Engineer: How does a binder grip a site where a bulky tryptophan and greasy side chains sit among charges and backbone groups that need hydrogen-bond partners? The target is UPF0178 protein CC_1215 from Caulobacter vibrioides.

Target sequence: MVATLFIDADACPVKDEAYKVAARHGYKTFVVSNSWIRVPATPVIEQIVVDAGPDVADDWIAERCGPGDVVVTNDIPLADRVLKAGGAAVAPNGRVFSHDMIGSALASRSIGEHLRSMGEVTKGPAAFANADRSRFLQALDQLVVKAKRAAPR

Starting minibinder: SRRKIKRKLKKALKKFEKDVDKIFKDHEKNGTSDKKLFERLGKKMNKLLKLLRKHGVHVPAPNVDVDSAEFKLKDLRKAFKRFEKRVEKVLNQ

This is the structural model for those sequences.
């Protein structure tokens, strides 16, 4: 199996950073989205267009992910599935998922969703900053190095 | 039947080819922005890809970045022609 980077393209502001890391480490990249989007014209990146739906992209990625693979996503349930399949997952802000973090993140996400449903209007997190891009680049690079050791020979 | 599905998909491909040619001609004639060109092509691409997926046909979509400094309209036209040919080959198998 070729070591693979999967990008959950929904609202991913760091696709260019991910492409750089994948190229540096010889990773094939799948960009998974529910519509045809802008993707660099290179054979090592493949755009996968799936049907719209809450779990369609997640299912596509999780069914193909295993040891040595890395997934870029904000979706905590997807990250959980990736880790259970032996892969690694990182958020666009550079936060690397672990089993412990997923447990805490699932609890926090439920609380946050409840507070939003109670009518507290937040503007959302601040716009994605350049410091986040640098953090993500470093985190993904380190994660890919670690993931390569887990890849089947 | 498989033969009826193949005929339906080939007809959809021919309509796609005609629609795409019209979009490119309109872009050249009216000087619309490359972003608008990408948006219009995307509507047709998404429609065709959805129909192909429904019937188990999986062909990679063209990789295009109209905002790239290296973007050339002729390369986009070639990428669409290659995609159309690849779909046709799959439908003829």
């Amino acid at each position: 199996m070729v070591a693979t980077l999967f990008i959950d393209a929904d609202a991913c502001p760091v696709k260019d950073e991910a492409y750089k890391v994948a190229a540096r480490h010889g990773y094939k990249t799948f960009v998974v989205s529910n519509s045809w989007i802008r993707v660099p014209a290179t054979p090592v990146i493949e755009q996968i267009v799936v049907d719209a739906g809450p779990d369609v992209a997640d299912d596509w990625i999780a069914e193909r992910c295993g040891p040595g693979d890395v997934v870029v996503t904000n979706d905590i349930p997807l990250a959980d599935r990736v880790l259970k399949a032996g892969g690694a997952a990182v958020a666009p802000n550079g936060r690397v998922f672990s089993h412990d973090m997923i447990g805490s993140a699932l609890a926090s996400r439920s609380i946050g969703e409840h507070l939003r449903s109670m009518g507290e209007v937040t503007k959302g997190p601040a716009a994605f900053a350049n410091a986040d891009r640098s953090r993500f680049l470093q985190a993904l690079d380190q994660l890919v190095v670690k993931a390569k050791r887990a890849a089947p020979r | 039947s498989r033969r009826k599905i193949k005929r339906k998909l080939k007809k959809a491909l021919k309509k796609f080819e005609k629609d795409v040619d019209k979009i490119f001609k309109d872009h050249e004639k009216n000087g619309t922005s490359d972003k608008k060109l990408f948006e219009r092509l995307g509507k047709k691409m998404n429609k065709l890809l959805k129909l192909l997926r429904k019937h188990g046909v999986h062909v990679p979509a063209p990789n295009v970045d109209v905002d790239s400094a290296e973007f050339k309209l002729k390369d986009l036209r070639k990428a669409f022609k290659r995609f159309e040919k690849r779909v046709e080959k799959v439908l003829n198998q």

Analyst: It has to match polar and nonpolar groups at close range. All structures and binding effects here are computed, and would need experiments to confirm them.

Engineer: What does P62→N do in the binder's loop?

Analyst: Predicted binding is sharply reduced. The P62 backbone hydrogen-bonds to target W36, and proline's ring may hold it in position. The mutant has no reliable bound structure, so that is an inference.

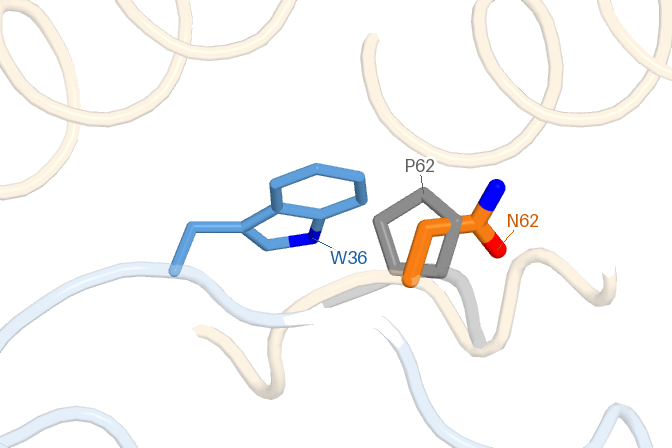
P62→N beside target W36, with the old side chain gray, the new one orange and the target blue. Here and below, any dashes link polar atoms that lie close in one sampled model; some don't hold up in repeat predictions, and the text doesn't count them.

Engineer: And N46→R, in the binder's second helix?

Analyst: It is expected to reduce affinity greatly. N46 rests against target S35 and hydrogen-bonds to the W36 backbone. Arginine is probably too long to replace that short amide.

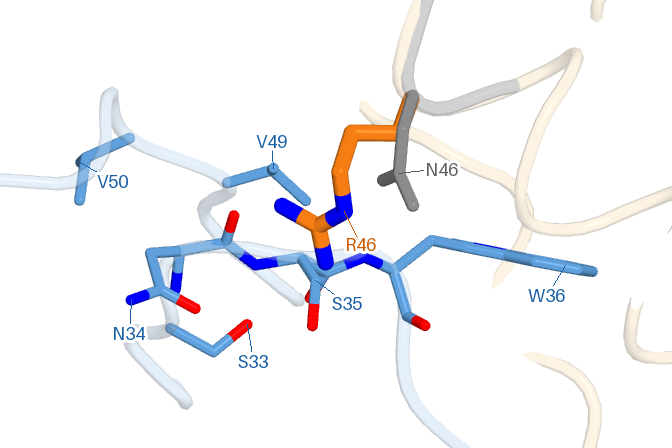
N46→R overlaid on the earlier pose, near target S35 and W36.

Engineer: What about F38→D with D65→Q?

Analyst: The modelled interaction gets far weaker. From helix 2, F38 covers target W36, I37 and R38, while loop residue D65 only grazes R38 and V39. Losing the aromatic surface is a plausible cause, though the swaps aren't separated.

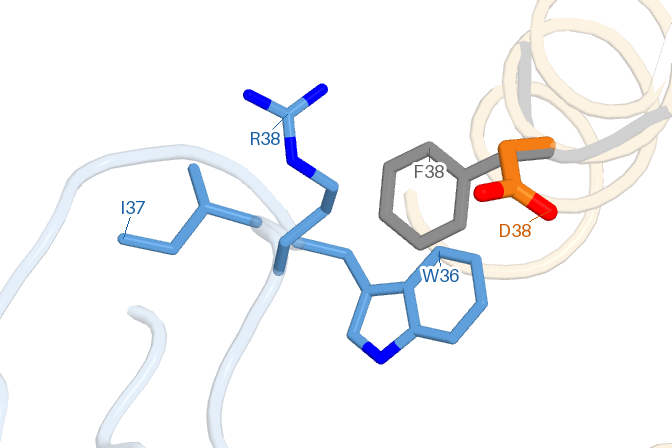
F38→D overlaid on the earlier pose, near target W36, I37 and R38.

Engineer: R53→S in helix 2, with F80→V in helix 3?

Analyst: Predicted binding is improved, making this the current lead. R53 had a salt bridge to target D51 and a hydrogen bond to the V49 backbone. The small serine still touches V50 and D51, and bonds to the D51 backbone instead. V80 gives up F80's contact with target W36.

Elsewhere, binder L49 gains contact with target W36, binder H58 meets I48, and binder K50 bonds to the N34 backbone, while F38 loses I37. Smaller side chains may let the binder settle differently, but neither swap earns the credit alone.

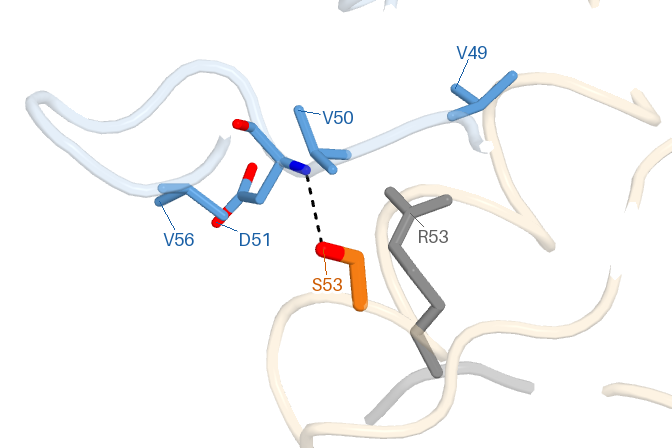
R53→S beside target V49, V50 and D51.

Engineer: On that lead, what follows from N46→P and A61→M?

Analyst: Expected affinity is greatly reduced. Proline lacks the amide that bonds to target W36 and may distort helix 2. Loop residue A61 pairs backbone to backbone with target Q47, where methionine could crowd the fit.

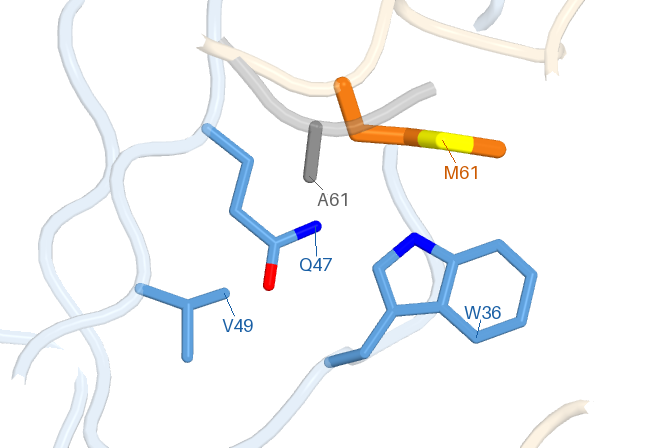
A61→M overlaid on the earlier pose, near target W36, Q47 and V49.

Engineer: How about N46→Y with K50→Q?

Analyst: The pair is predicted to diminish binding severely. It alters two helix 2 side chains that bond to the target backbone, at W36 and N34. Tyrosine, like arginine and proline, may be unable to reproduce asparagine's geometry.

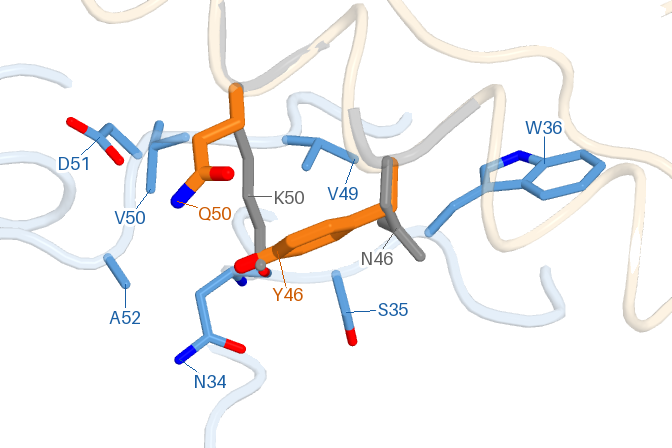
N46→Y and K50→Q overlaid on the earlier pose, near target N34, S35 and W36.

Engineer: And V64→A alone, in the loop?

Analyst: The modelled interaction gets stronger, and this swap joins the current lead. Alanine keeps the backbone pairing with target V39, although valine's contact with W36 goes, as does binder N63's bond to target T42. The contacts don't explain the gain; perhaps a smaller residue seats the loop more easily.

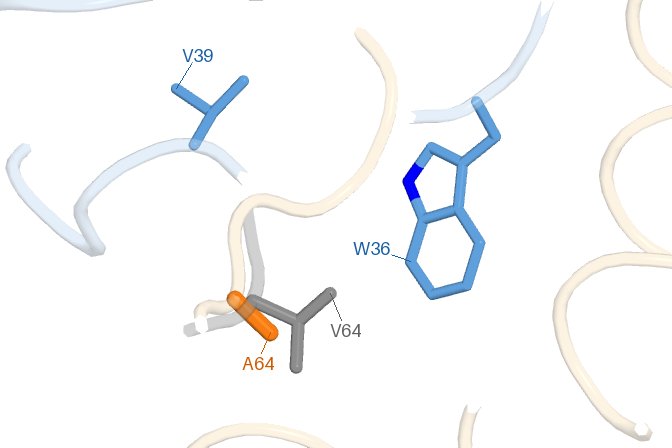
V64→A beside target W36 and V39.

Engineer: What do K50→R and D65→P do?

Analyst: Predicted binding is essentially unchanged, so neither is kept. R50 retains the bond to target N34, adds one to S35 and touches D51. The P65 backbone bonds to target R38, and binder N63 and A64 gain packing. However, binder D67 loses its salt bridge to R38, which may offset those additions.

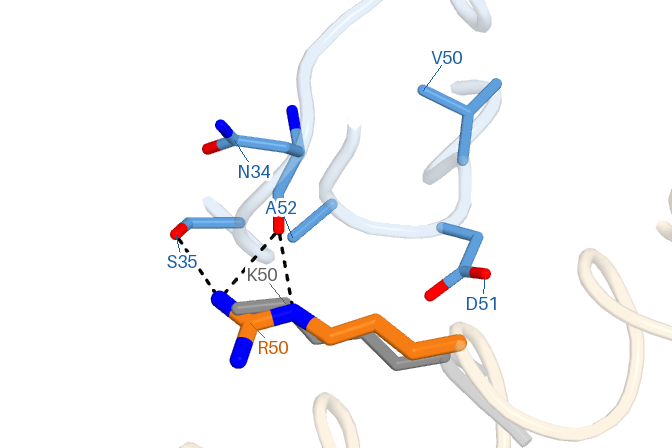
K50→R beside target N34, S35 and D51.

Engineer: K50→M together with V59→L?

Analyst: They are expected to reduce affinity markedly. Methionine cannot donate lysine's hydrogen bond to target N34. Loop residue V59 only skims target Q47 and I48, but its swap could contribute too.

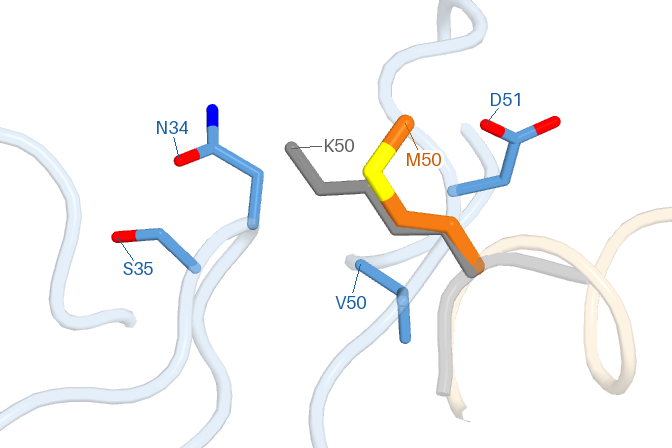
K50→M overlaid on the earlier pose, near target N34, S35 and D51.

Engineer: Suppose the loop takes V59→T and A64→K.

Analyst: Predicted binding is much reduced, and the binder shifts position. Residue 64 loses its pairing with target V39 and merely brushes R109, T59 has no stable contact, and binder F38 leaves W36 and R38. Lysine may be too large where alanine fits.

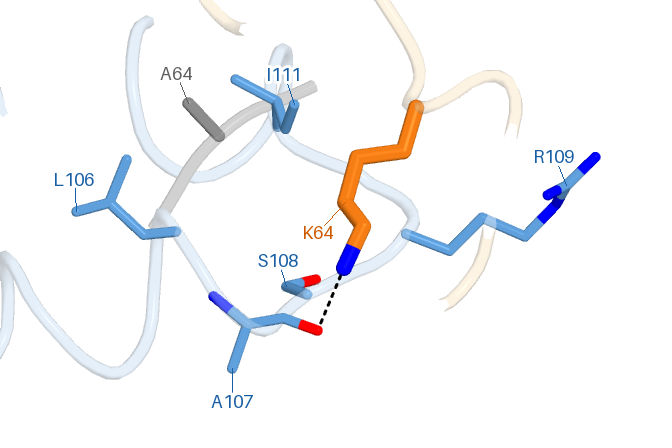
A64→K near target S108 and R109, with the old binder overlaid on the new pose.

Engineer: What about F38→G and K54→R, both in helix 2?

Analyst: The computed interaction becomes far weaker. Glycine removes the ring covering target W36, I37 and R38, and may loosen the helix. K54 hardly reaches target D51, so F38 is the likelier cause.

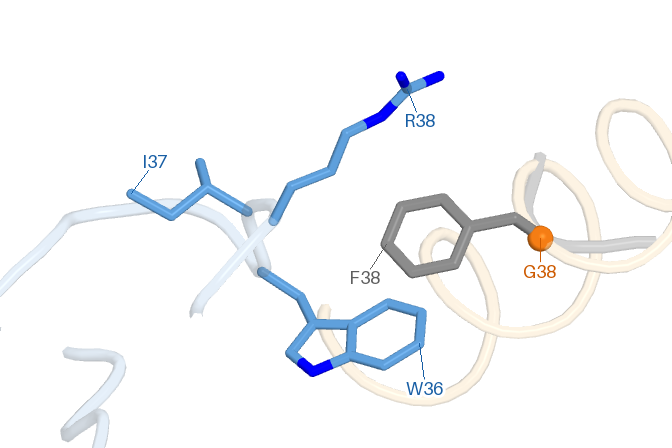
F38→G overlaid on the earlier pose, near target W36, I37 and R38.

Engineer: L49→F with D67→E?

Analyst: This mutant is predicted to diminish binding greatly. In helix 2, L49 lies against target V49, while loop residue D67 pairs with target R38. Both swaps preserve chemical character but add size, suggesting limited room at one or both positions.

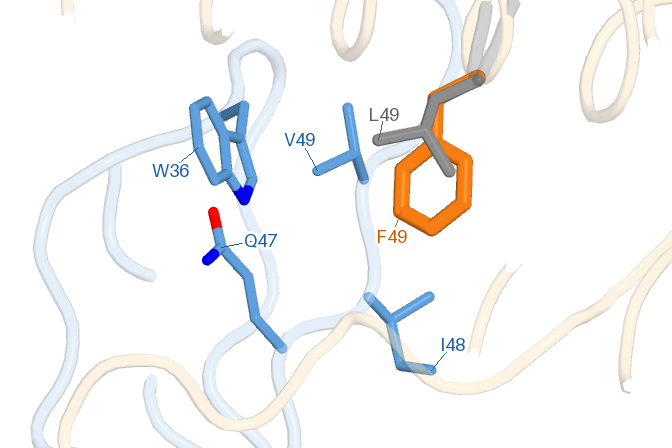
L49→F overlaid on the earlier pose, near target W36 and V49.

Engineer: And K50→E with K54→T?

Analyst: Expected affinity is sharply reduced. Glutamate cannot donate the bond to target N34, and replacing two positive charges with a negative and a neutral residue may repel target D51.

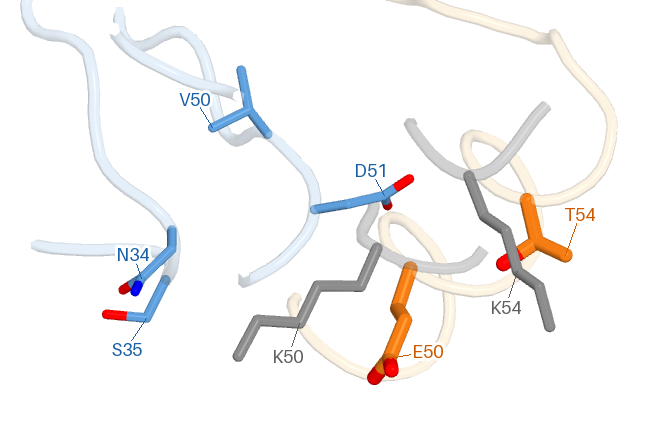
K50→E and K54→T beside target N34 and D51.

Engineer: How do N63→L and L76→T fare?

Analyst: The modelled interaction weakens drastically. Loop residue N63 touches target V39 and bonds to the backbones of P40 and I45, which leucine's side chain cannot do. L76, in helix 3, has no lasting target contact, so any effect there may involve folding.

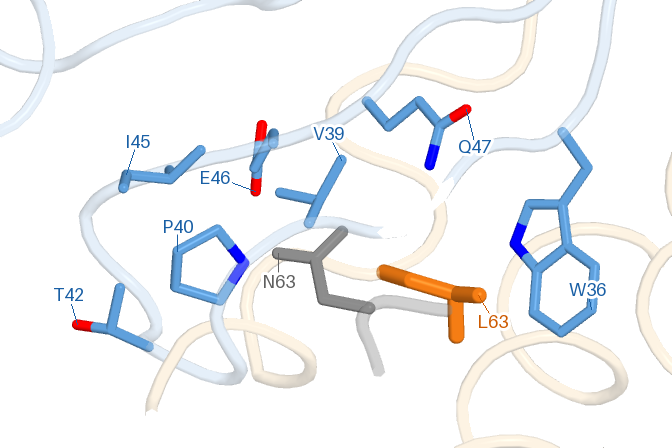
N63→L overlaid on the earlier pose, near target V39, P40 and I45.

Engineer: What of S53→L with N63→V?

Analyst: Predicted binding is heavily reduced. Both swaps put hydrocarbon where polar groups bond to the target backbone, S53 at D51 and N63 at P40 and I45. Those backbone groups probably lose their partners.

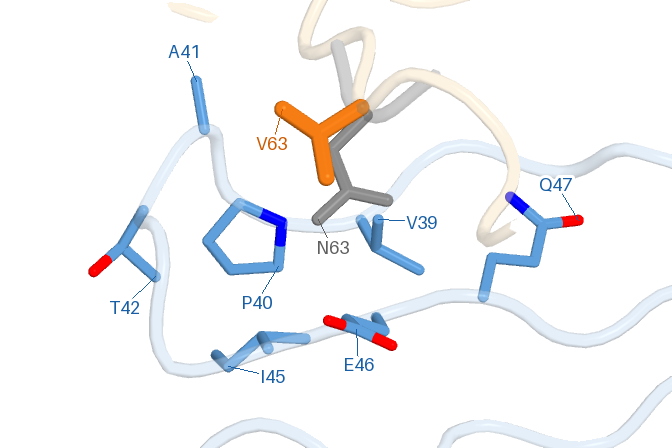
N63→V beside target V39, P40 and I45.

Engineer: S68→D by itself, in the loop?

Analyst: It is expected to reduce affinity steeply. S68 makes no consistent target contact and the mutant cannot be placed reliably, so the contacts leave this unexplained.

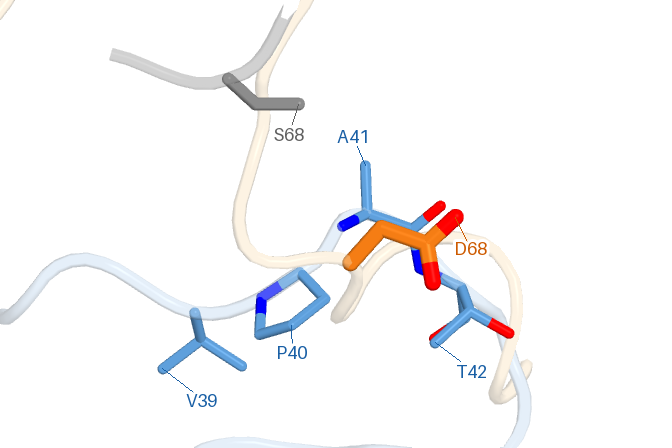
S68→D overlaid on the earlier pose, near target P40, A41 and T42.

Engineer: M45→I with D65→E?

Analyst: The modelled interaction is much weaker. M45 reaches from helix 2 to target W36, and branched isoleucine may fit that ring less well. D65 only grazes the target, yet its swap cannot be excluded.

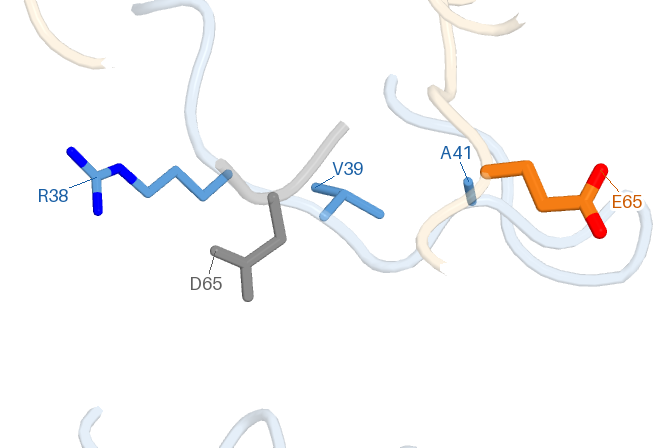
D65→E overlaid on the earlier pose, near target R38, V39 and A41.

Engineer: And K50→N with L76→E?

Analyst: Together they are predicted to diminish binding severely. Asparagine may be too short to reach target N34, while a charge at binder position 76 could disturb helix packing.

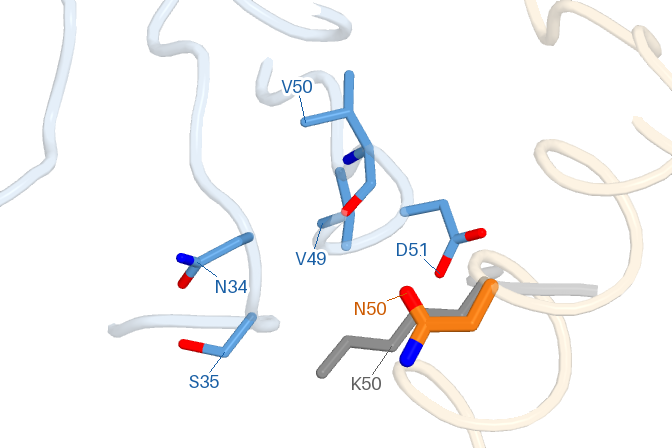
K50→N overlaid on the earlier pose, near target N34, S35 and D51.

Engineer: Which design comes out best overall?

Analyst: The one carrying R53→S, F80→V and V64→A, whose predicted binding is greatly improved over the start.

Its sequence: SRRKIKRKLKKALKKFEKDVDKIFKDHEKNGTSDKKLFERLGKKMNKLLKLLSKHGVHVPAPNADVDSAEFKLKDLRKAVKRFEKRVEKVLNQ

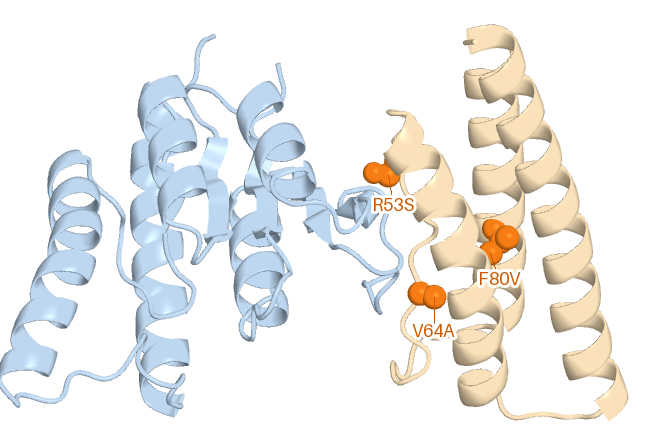
The final complex, with the target pale blue, the binder pale orange and changed side chains as orange spheres.

Engineer: So what does this target want from a binder?

Analyst: The predictions favor a nonpolar cradle for target W36, formed by aromatic F38 with L41 and M45, and a leucine at binder position 49 against target V49. Around it, they favor side chains that hydrogen-bond to the target backbone: asparagine at binder positions 46 and 63, a long positive donor at 50, and serine at 53.

In the binder's loop, they favor proline at 62 and small residues at 61 and 64, whose backbones pair with target Q47 and V39. Binder H58 and P60 cover target I48, and D67 supplies a negative charge for target R38.

They argue against replacing N46 or P62, or placing aspartate at 68. With less certainty, because those swaps come in pairs, they also disfavor removing the F38 ring, making the backbone-bonding side chains greasy, adding negative charge near target D51, and putting large residues at 49, 61 or 64.